Target, a TIR domain-containing protein from Alphaproteobacteria: MGAHVFLSYASADRALADEITRSLGEAGLTVTRPDTIAAPTDGPSLDALKTALTNADVMIAIVPPTGTPGSNNVSFEVGAADALDKPVVAVTNDVSDAIDFGRFQPVSAKDLPDLVRHVRALLKGQ

Starting nanobody (VHH), numbered sequentially along the chain: EVQLVESGGGLVQAGGSLRLSCVASGIIVEDSFLAWYRQPPGNERDWVATIGGRLIFYADSVKGRFTVSRDNAKNTLYLQMNSLEPEDTATYYCWDFFNNIWGQGTLVTVSS

Predicted complex (target, then binder):
Amino acid sequence: MGAHVFLSYASADRALADEITRSLGEAGLTVTRPDTIAAPTDGPSLDALKTALTNADVMIAIVPPTGTPGSNNVSFEVGAADALDKPVVAVTNDVSDAIDFGRFQPVSAKDLPDLVRHVRALLKGQ
Amino acid sequence: EVQLVESGGGLVQAGGSLRLSCVASGIIVEDSFLAWYRQPPGNERDWVATIGGRLIFYADSVKGRFTVSRDNAKNTLYLQMNSLEPEDTATYYCWDFFNNIWGQGTLVTVSS
């Protein structure tokens, strides 16, 4: 059975999100992305987000720079996933000015096979 | 029955401070994913902040000015608002993610 990944990202990171989605799909993982659900910062239509997060086995969050459009959505989604006890993998292209996700230390987006291995390790029992 | 009751709103001058409370019943605040939202007059609700577990996140527009906290003994969520601006004028709501329950809101008016 393929595991489900929720991929959280701000629109500026769409190209990286597409690369990550393709790599995860090649590894047999199903990816749900926020462009298919309502934005959490737009008010009360959060049932779809709750369902998607509940069904996810892991979240990958591409860490946006502070103050970029859509960064609020990523922060909300990480908080919600953490509250549901979902594993979160923070991914960075650039370590400067990145939003602090607290205990979720970022891994590099430069090595996608390594990211996939990290995700699989979390799915195995961590 | 889950209920959330906000209080502490009022009229404040720009640059001022205000502390909002959200008293919860039917849930345990410490174990919940709770949020503050606000609805400016004539506009949609906007996310302000979340608190769940040990993570607190803020909307970019309020970072450094607003602080969320909990008092677990009183089962109460707080929003401390400092350096208020007229753009912060809104009805403020607390929200429970797991139950999808909103409070009735408390009005904050920031005058210039």

Every structure and binding outcome here is a computed prediction, and none comes from a measurement.

## Design 1

Problem: G53H puts a histidine into the binder's CDR2. How does the result compare with the starting design?

Solution: It scores above the start and becomes the best design so far. Neither Gly53 nor His53 makes lasting contact with the target. The neighbouring binder residue Arg54, however, gains salt bridges to target Asp82 and Asp85 and a hydrogen bond to the Asp82 backbone. Replacing a flexible glycine may settle the loop so that the arginine faces these acids.

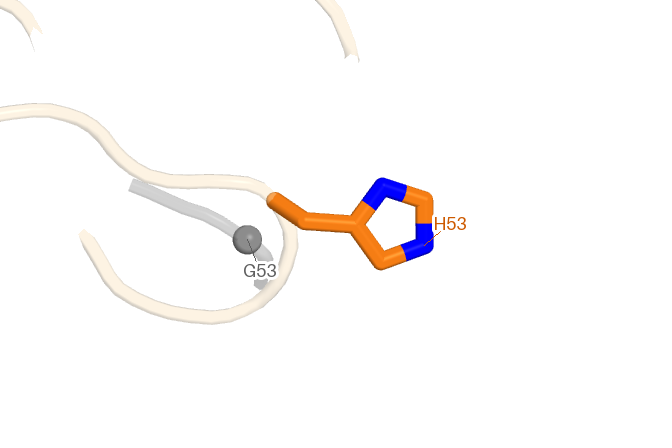
Close-up of G53H, with the old side chain gray and the new one orange; target residues, blue in other close-ups, are too distant to be drawn. These views use one predicted model apiece and draw its polar contacts as dashes; a bond that most other predictions lack is treated as absent in the text.

## Design 2

Problem: With His53 in place, what does L55R/F57I in CDR2 do?

Solution: It is predicted to weaken binding greatly and is not kept. Arg55 retains leucine's contacts with target Asp82 and Phe104, adding a salt bridge to Asp82 and a hydrogen bond to the Phe101 backbone. But where Phe57 covers target Ser75, Val78, Gly79 and Phe101, Ile57 reaches only Ser75. The lost ring may outweigh the new polar bonds, though the two substitutions cannot be separated.

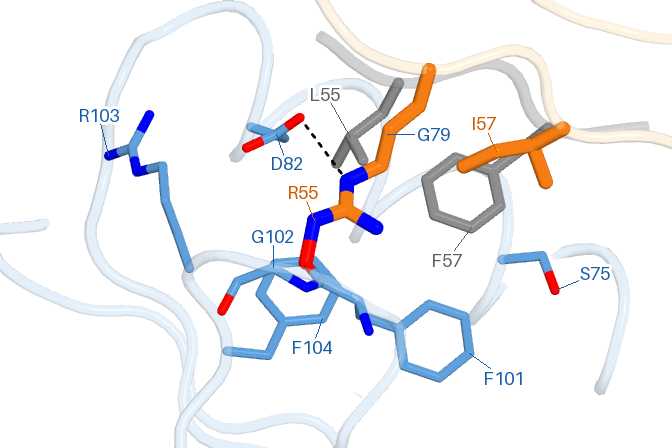
L55R/F57I with target Ser75, Gly79, Asp82 and Phe101 through Phe104.

## Design 3

Problem: F33S/N100P alters CDR1 and CDR3. How does the modelled interaction respond?

Solution: It gets much weaker. Binder Phe33 lies against Phe76, Gly79, Ala80 and Ala83 on a target helix, whereas Ser33 only grazes Ala83. Pro100 also gives up the hydrogen bond from Asn100 to target Asp47. Uncovering the nonpolar helix face is a plausible cost, but proline may contribute too.

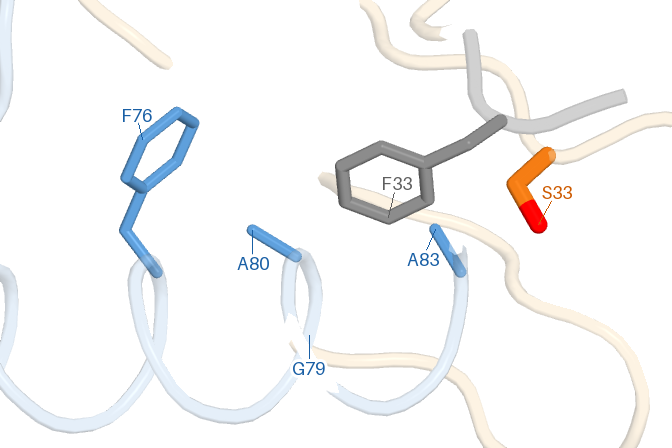
F33S with target Phe76, Gly79, Ala80 and Ala83.

## Design 4

Problem: A59V enlarges a small CDR2 side chain. Where does this design score?

Solution: It scores below the best design so far. Val59 presses against target Asn72, which Ala59 only brushes, while binder Asp60 loses its hydrogen bond to target Ser71. The branched side chain may nudge its neighbour out of position, trading a polar bond for a less useful contact.

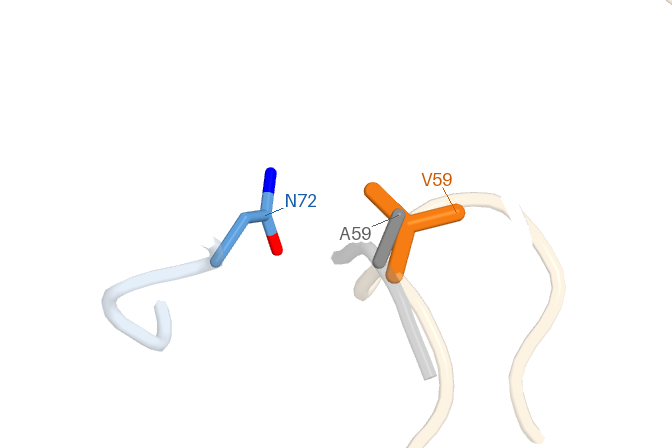
A59V beside target Asn72.

## Design 5

Problem: What follows from F97I/F98P, at adjacent CDR3 positions?

Solution: The design is predicted to bind far more weakly. Beforehand, Phe97 contacts target Lys50 and Ala80, and Phe98 rests on target Ala83 and Leu84 while its backbone hydrogen-bonds to Lys50. The variant cannot be placed reliably, so its contacts are unknown. Losing two rings, constraining the loop with proline, or both could be responsible.

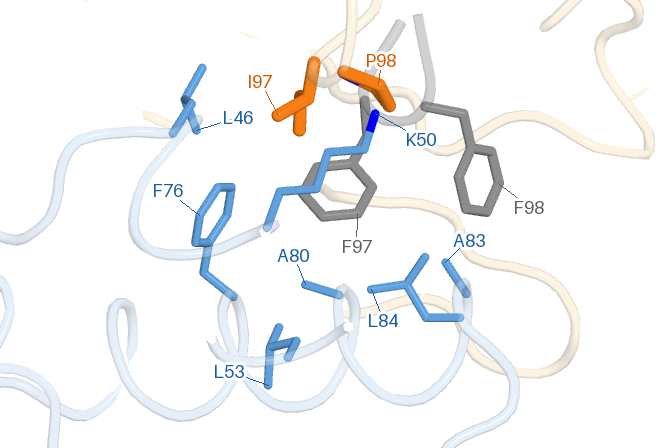
F97I/F98P with target residues including Lys50, Ala80, Ala83 and Leu84.

## Design 6

Problem: F33Y/L55F adds a hydroxyl in CDR1 and a ring in CDR2. What is the predicted effect?

Solution: The modelled interaction gets much weaker. Tyr33 keeps the contacts of Phe33 and adds hydrogen bonds to the backbone of target Phe76 and Ala80. Phe55, like leucine, meets target Asp82 and Phe104. These contacts do not explain the drop, a reminder that extra hydrogen bonds guarantee no gain.

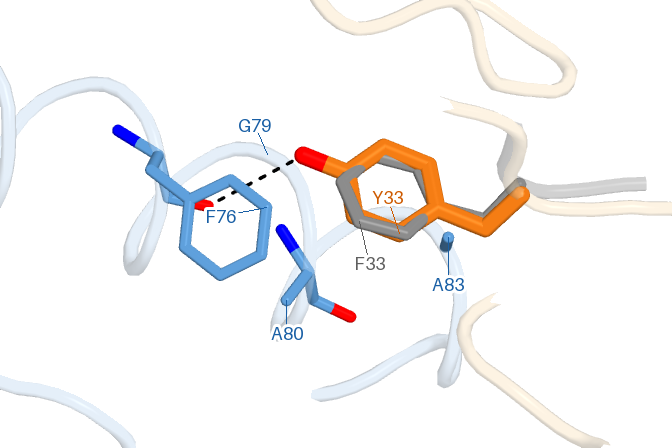
F33Y with target Phe76, Gly79, Ala80 and Ala83.

## Design 7

Problem: N100D turns a CDR3 amide into an acid. How does it fare?

Solution: It scores about level with the best design so far, and Asn100 stays. The binder's new aspartate loses the hydrogen bond to target Asp47 and only skims target Leu46 and Lys50. That bond therefore seems to contribute little.

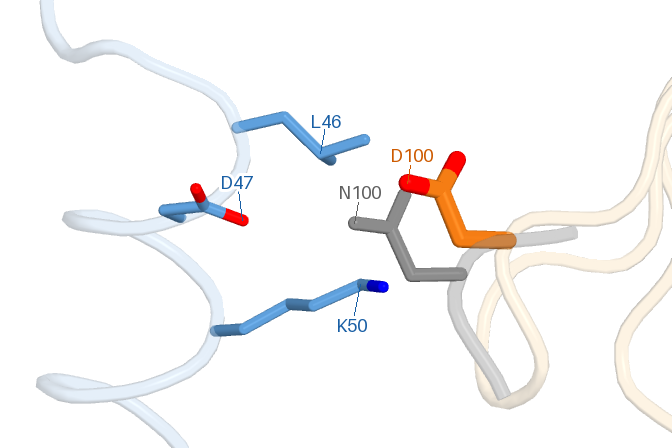
N100D with target Leu46, Asp47 and Lys50.

## Design 8

Problem: What happens with F33L/L55Y, which places leucine in CDR1 and tyrosine in CDR2?

Solution: The pair is predicted to weaken binding sharply. Leu33 still reaches target Gly79, Ala80 and Ala83, but both it and binder Thr50 lose touch with target Phe76. Tyr55 leaves target Phe104 for Gly102 and bonds through its backbone to target Asp82, while binder Arg54 loses its hydrogen bond to the Asp82 backbone. Poorer coverage of Phe76 may matter, although either substitution could be at fault.

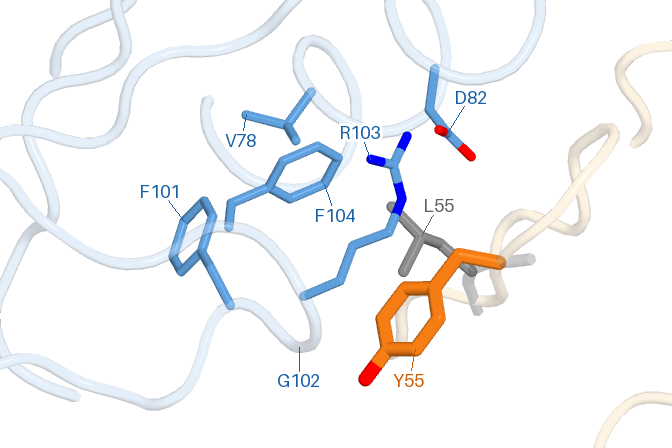
L55Y with target Val78, Asp82 and Phe101 through Phe104.

## Design 9

Problem: How does F33G/F98N, in CDR1 and CDR3, compare with the best design so far?

Solution: It scores far below. Gly33 retains just a faint contact with target Ala83. Asn98 preserves the backbone hydrogen bond to target Lys50, which needs no particular side chain, but no longer covers target Ala83 and Leu84. New contacts from binder Thr50 and His53 apparently cannot make up for two missing rings.

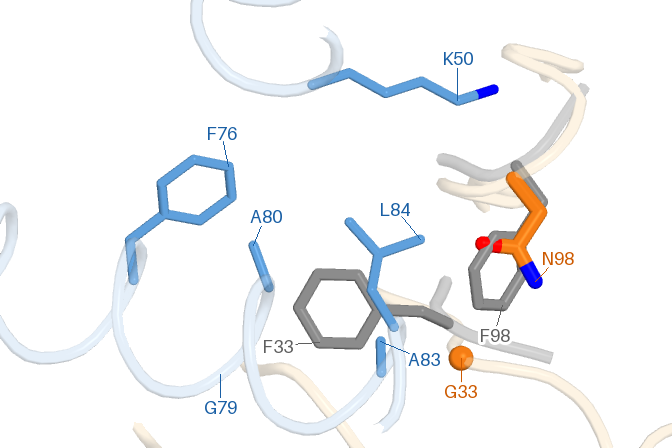
F33G/F98N with target Lys50, Phe76, Gly79, Ala80, Ala83 and Leu84.

## Design 10

Problem: F57Q/F97N introduces amides in CDR2 and CDR3. What is expected of binding?

Solution: It is predicted to be far weaker. No dependable bound arrangement emerges, so the new contacts cannot be read. Phe57 normally meets a patch including target Val78 and Phe101, and Phe97 meets target Lys50 and Ala80. Polar amides are probably poor replacements against these largely nonpolar surfaces.

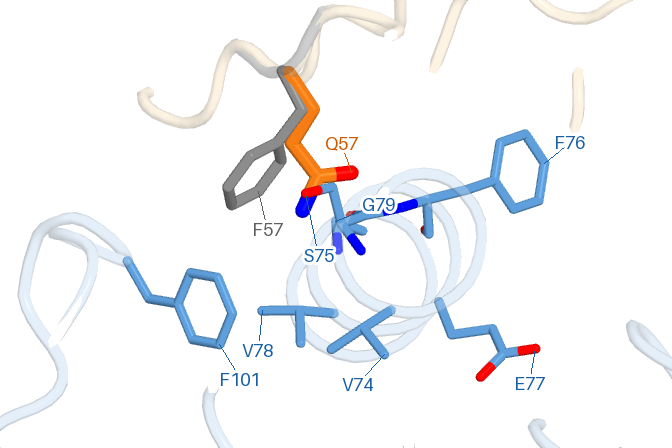
F57Q, laid onto the earlier design's pose, with target Val74 through Gly79 and Phe101.

## Design 11

Problem: Where does F33M/F97Y score, with methionine in CDR1 and tyrosine in CDR3?

Solution: It falls far below the best design so far. The original phenylalanines both touch target Ala80, but the variant's placement is too uncertain to show what survives. Even fairly conservative substitutions can be costly together, and it is unclear which matters more here.

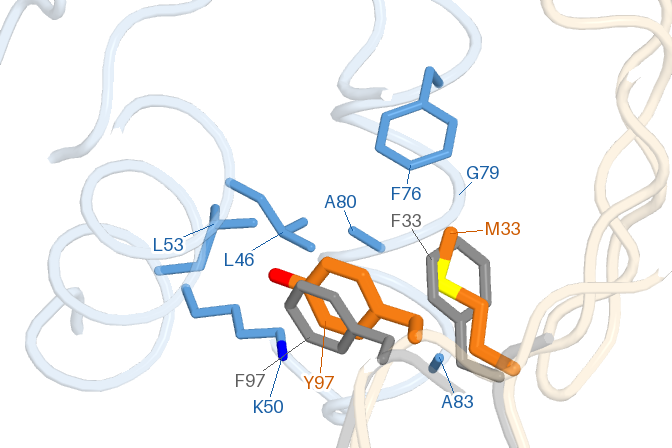
F33M/F97Y with target residues including Lys50, Phe76, Ala80 and Ala83.

## Design 12

Problem: Y58F removes a hydroxyl from CDR2. What does that do to the modelled interaction?

Solution: It is essentially unchanged, and the substitution is not adopted. Either ring makes only glancing contact with target Asn72, so the hydroxyl appears dispensable. Elsewhere, binder Tyr37 and Asp60 gain contacts with target Thr41 and Gly67, and binder Asn100 loses its bond to target Asp47.

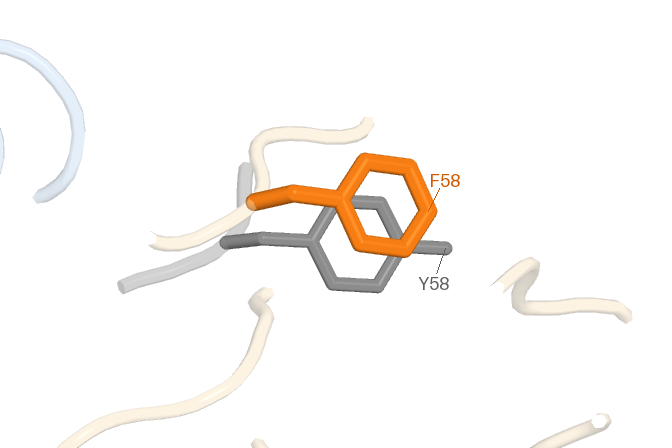
Y58F, with no target residue near enough to draw.

## Design 13

Problem: L55S/F98W shrinks a CDR2 side chain and enlarges one in CDR3. What is the outcome?

Solution: The design is predicted to bind more tightly, and both substitutions join His53 in the best design so far. Ser55 exchanges leucine's contacts with target Asp82 and Phe104 for a hydrogen bond to Asp82, a natural pairing of hydroxyl and carboxylate. Trp98 keeps the backbone bond to target Lys50 and lies against Lys50 and Leu84 instead of Ala83 and Leu84.

The binder also shifts, bringing its Phe57 onto target Phe104 and moving its Phe97 from target Ala80 to Leu46. The gain could come from either substitution or from this repositioning.

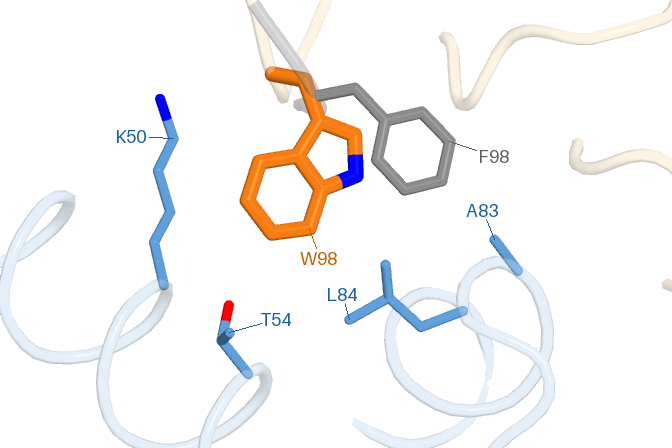
F98W with target Lys50, Thr54, Ala83 and Leu84.

## Design 14

Problem: What does S55D do when it places a negative charge at this CDR2 position?

Solution: It is predicted to weaken binding, so Ser55 stays. Asp55 forms a salt bridge with target Arg103, but loses the hydrogen bond to target Asp82 and sits close to that residue's negative charge. The repulsion and lost bond probably cost more than the salt bridge returns.

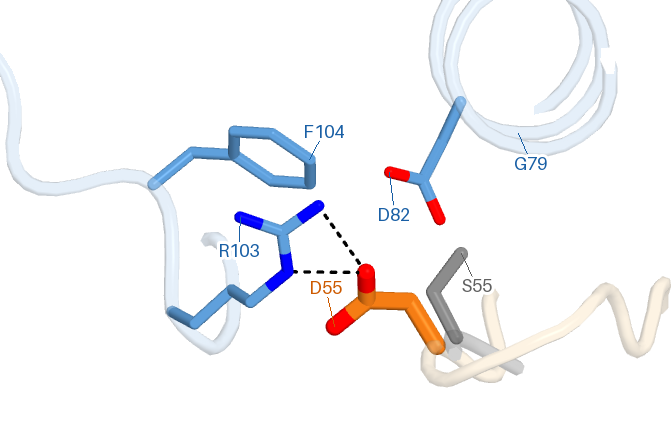
S55D with target Gly79, Asp82, Arg103 and Phe104.

## Design 15

Problem: Y58H swaps one CDR2 ring for another. How does the design compare?

Solution: It scores about the same as the best design so far, which keeps Tyr58. The tyrosine now lightly touches target Ser75, and His58 has no persistent partner, though binder Phe97 regains target Ala80. Together with Y58F, this suggests that position 58 is peripheral.

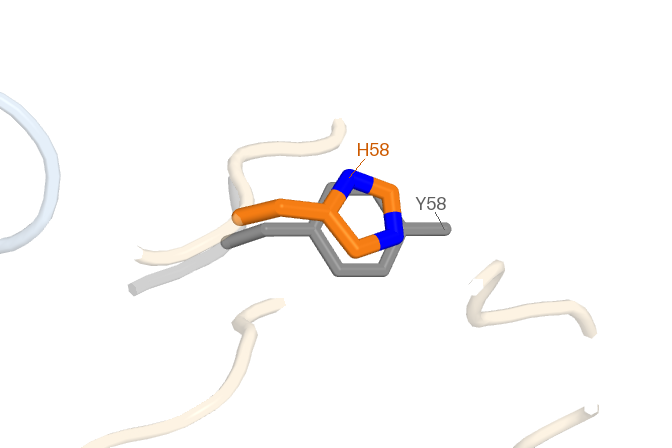
Y58H, with no target residue within drawing distance.

## Design 16

Problem: T50F/W98Y changes both CDR2 and CDR3. What happens to the modelled interaction?

Solution: It gets weaker, and neither substitution is kept. Thr50 touches only target Phe76, whereas Phe50 covers Phe76, Gly79 and Ala80, exactly the contacts that binder Phe33 loses. The new ring thus seems to displace an existing one. Tyr98 may also contribute: it keeps the backbone bond to target Lys50 and engages Ala83, but gives up tryptophan's packing against Lys50 and Leu84.

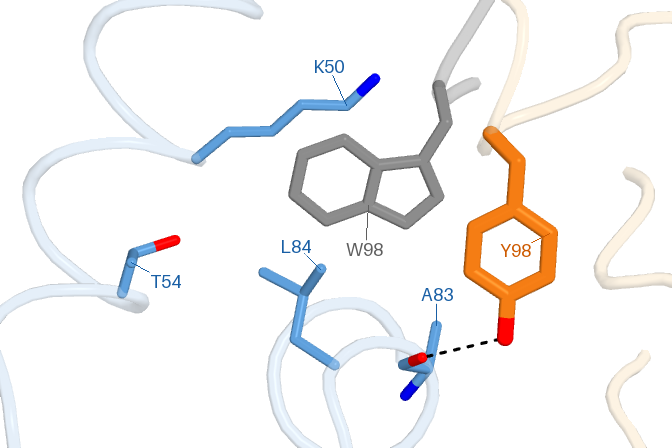
W98Y with target Lys50, Thr54, Ala83 and Leu84.

## Design 17

Problem: G52S/F57W enlarges two CDR2 residues. What is the predicted effect?

Solution: The pair is predicted to strengthen binding and is carried forward. Ser52 reaches target Ala83, where glycine has no stable contact. Trp57 keeps phenylalanine's contacts with target Ser75, Val78, Gly79, Phe101 and Phe104, and extends to Gly102. The broader indole may better span the target's helix and adjoining loop, though neither substitution is tested alone.

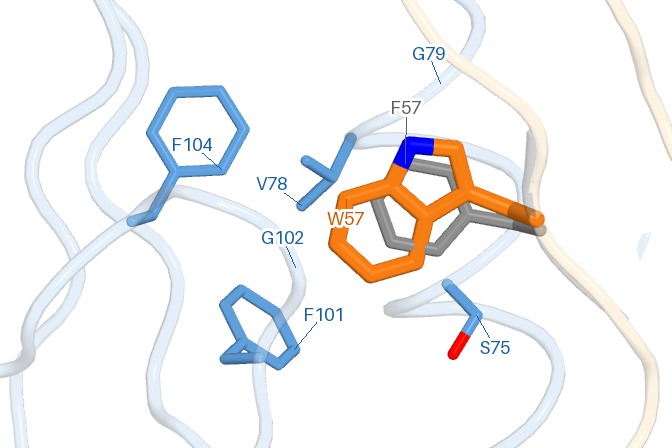
F57W with target Ser75, Val78, Gly79, Phe101, Gly102 and Phe104.

## Design 18

Problem: How does F33I, a single substitution in CDR1, score against the best design so far?

Solution: It scores far below, and Phe33 stays. Of target Phe76, Gly79, Ala80 and Ala83, Ile33 holds only the last. Binder Thr50 also loses target Phe76, and binder Trp57 loses target Gly102. This design isolates position 33 and suggests that hydrophobicity is not enough: a flat ring seems to suit the shallow surface formed by glycine and alanines.

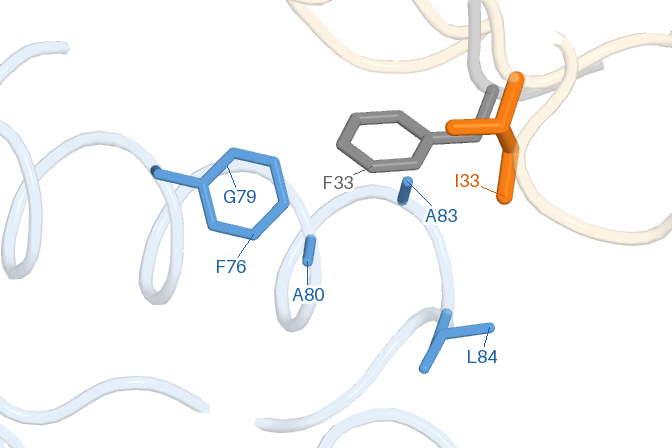
F33I with target Phe76, Gly79, Ala80, Ala83 and Leu84.

## The resulting nanobody

The overall best is Design 17, which carries G52S/G53H/L55S/F57W/F98W and scores far above the start.

Its sequence: EVQLVESGGGLVQAGGSLRLSCVASGIIVEDSFLAWYRQPPGNERDWVATISHRSIWYADSVKGRFTVSRDNAKNTLYLQMNSLEPEDTATYYCWDFWNNIWGQGTLVTVSS

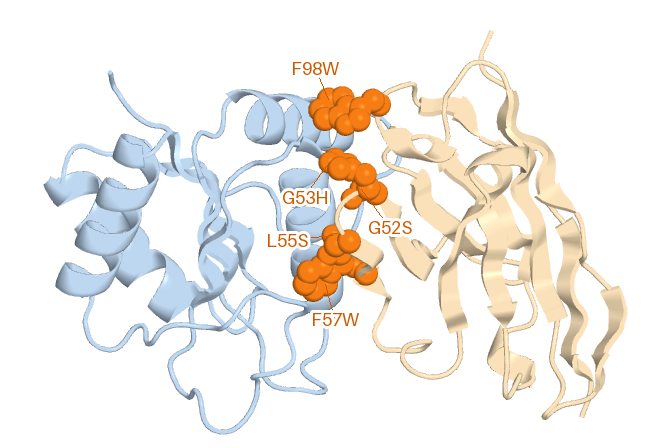
The whole final complex, with the target pale blue, the binder pale orange and side chains that differ from the start as orange spheres.

## What the predictions favor

The final interface is modelled with confidence, and the predictions favor aromatic side chains around the target helix that bears Phe76. Binder Phe33 covers its nonpolar face, and every design replacing it scores far lower, although only isoleucine is tested alone. Trp57 spans that helix and the target loop from Phe101 to Phe104. In CDR3, Phe97 meets target Leu46, Leu49, Lys50, Leu53 and Phe76, while Trp98 meets Lys50 and Leu84. Binder Trp47 and Trp95 also flank target Phe76 but are never varied.

At the target's acidic Asp82 and Asp85, the predictions favor complementary polar groups on the binder: Arg54 for salt bridges, apparently helped by His53, and a neutral hydrogen-bond donor such as Ser55. Small residues at binder positions 50 and 59 appear to leave room for Phe33 and for the bond from Asp60 to target Ser71. Binder positions 58 and 100 tolerate the substitutions tried.

The predictions argue against removing the rings at binder positions 33, 57, 97 and 98, though the last three are only changed in pairs. They also disfavor an acid beside target Asp82, and added bulk that gains a contact at a neighbour's expense.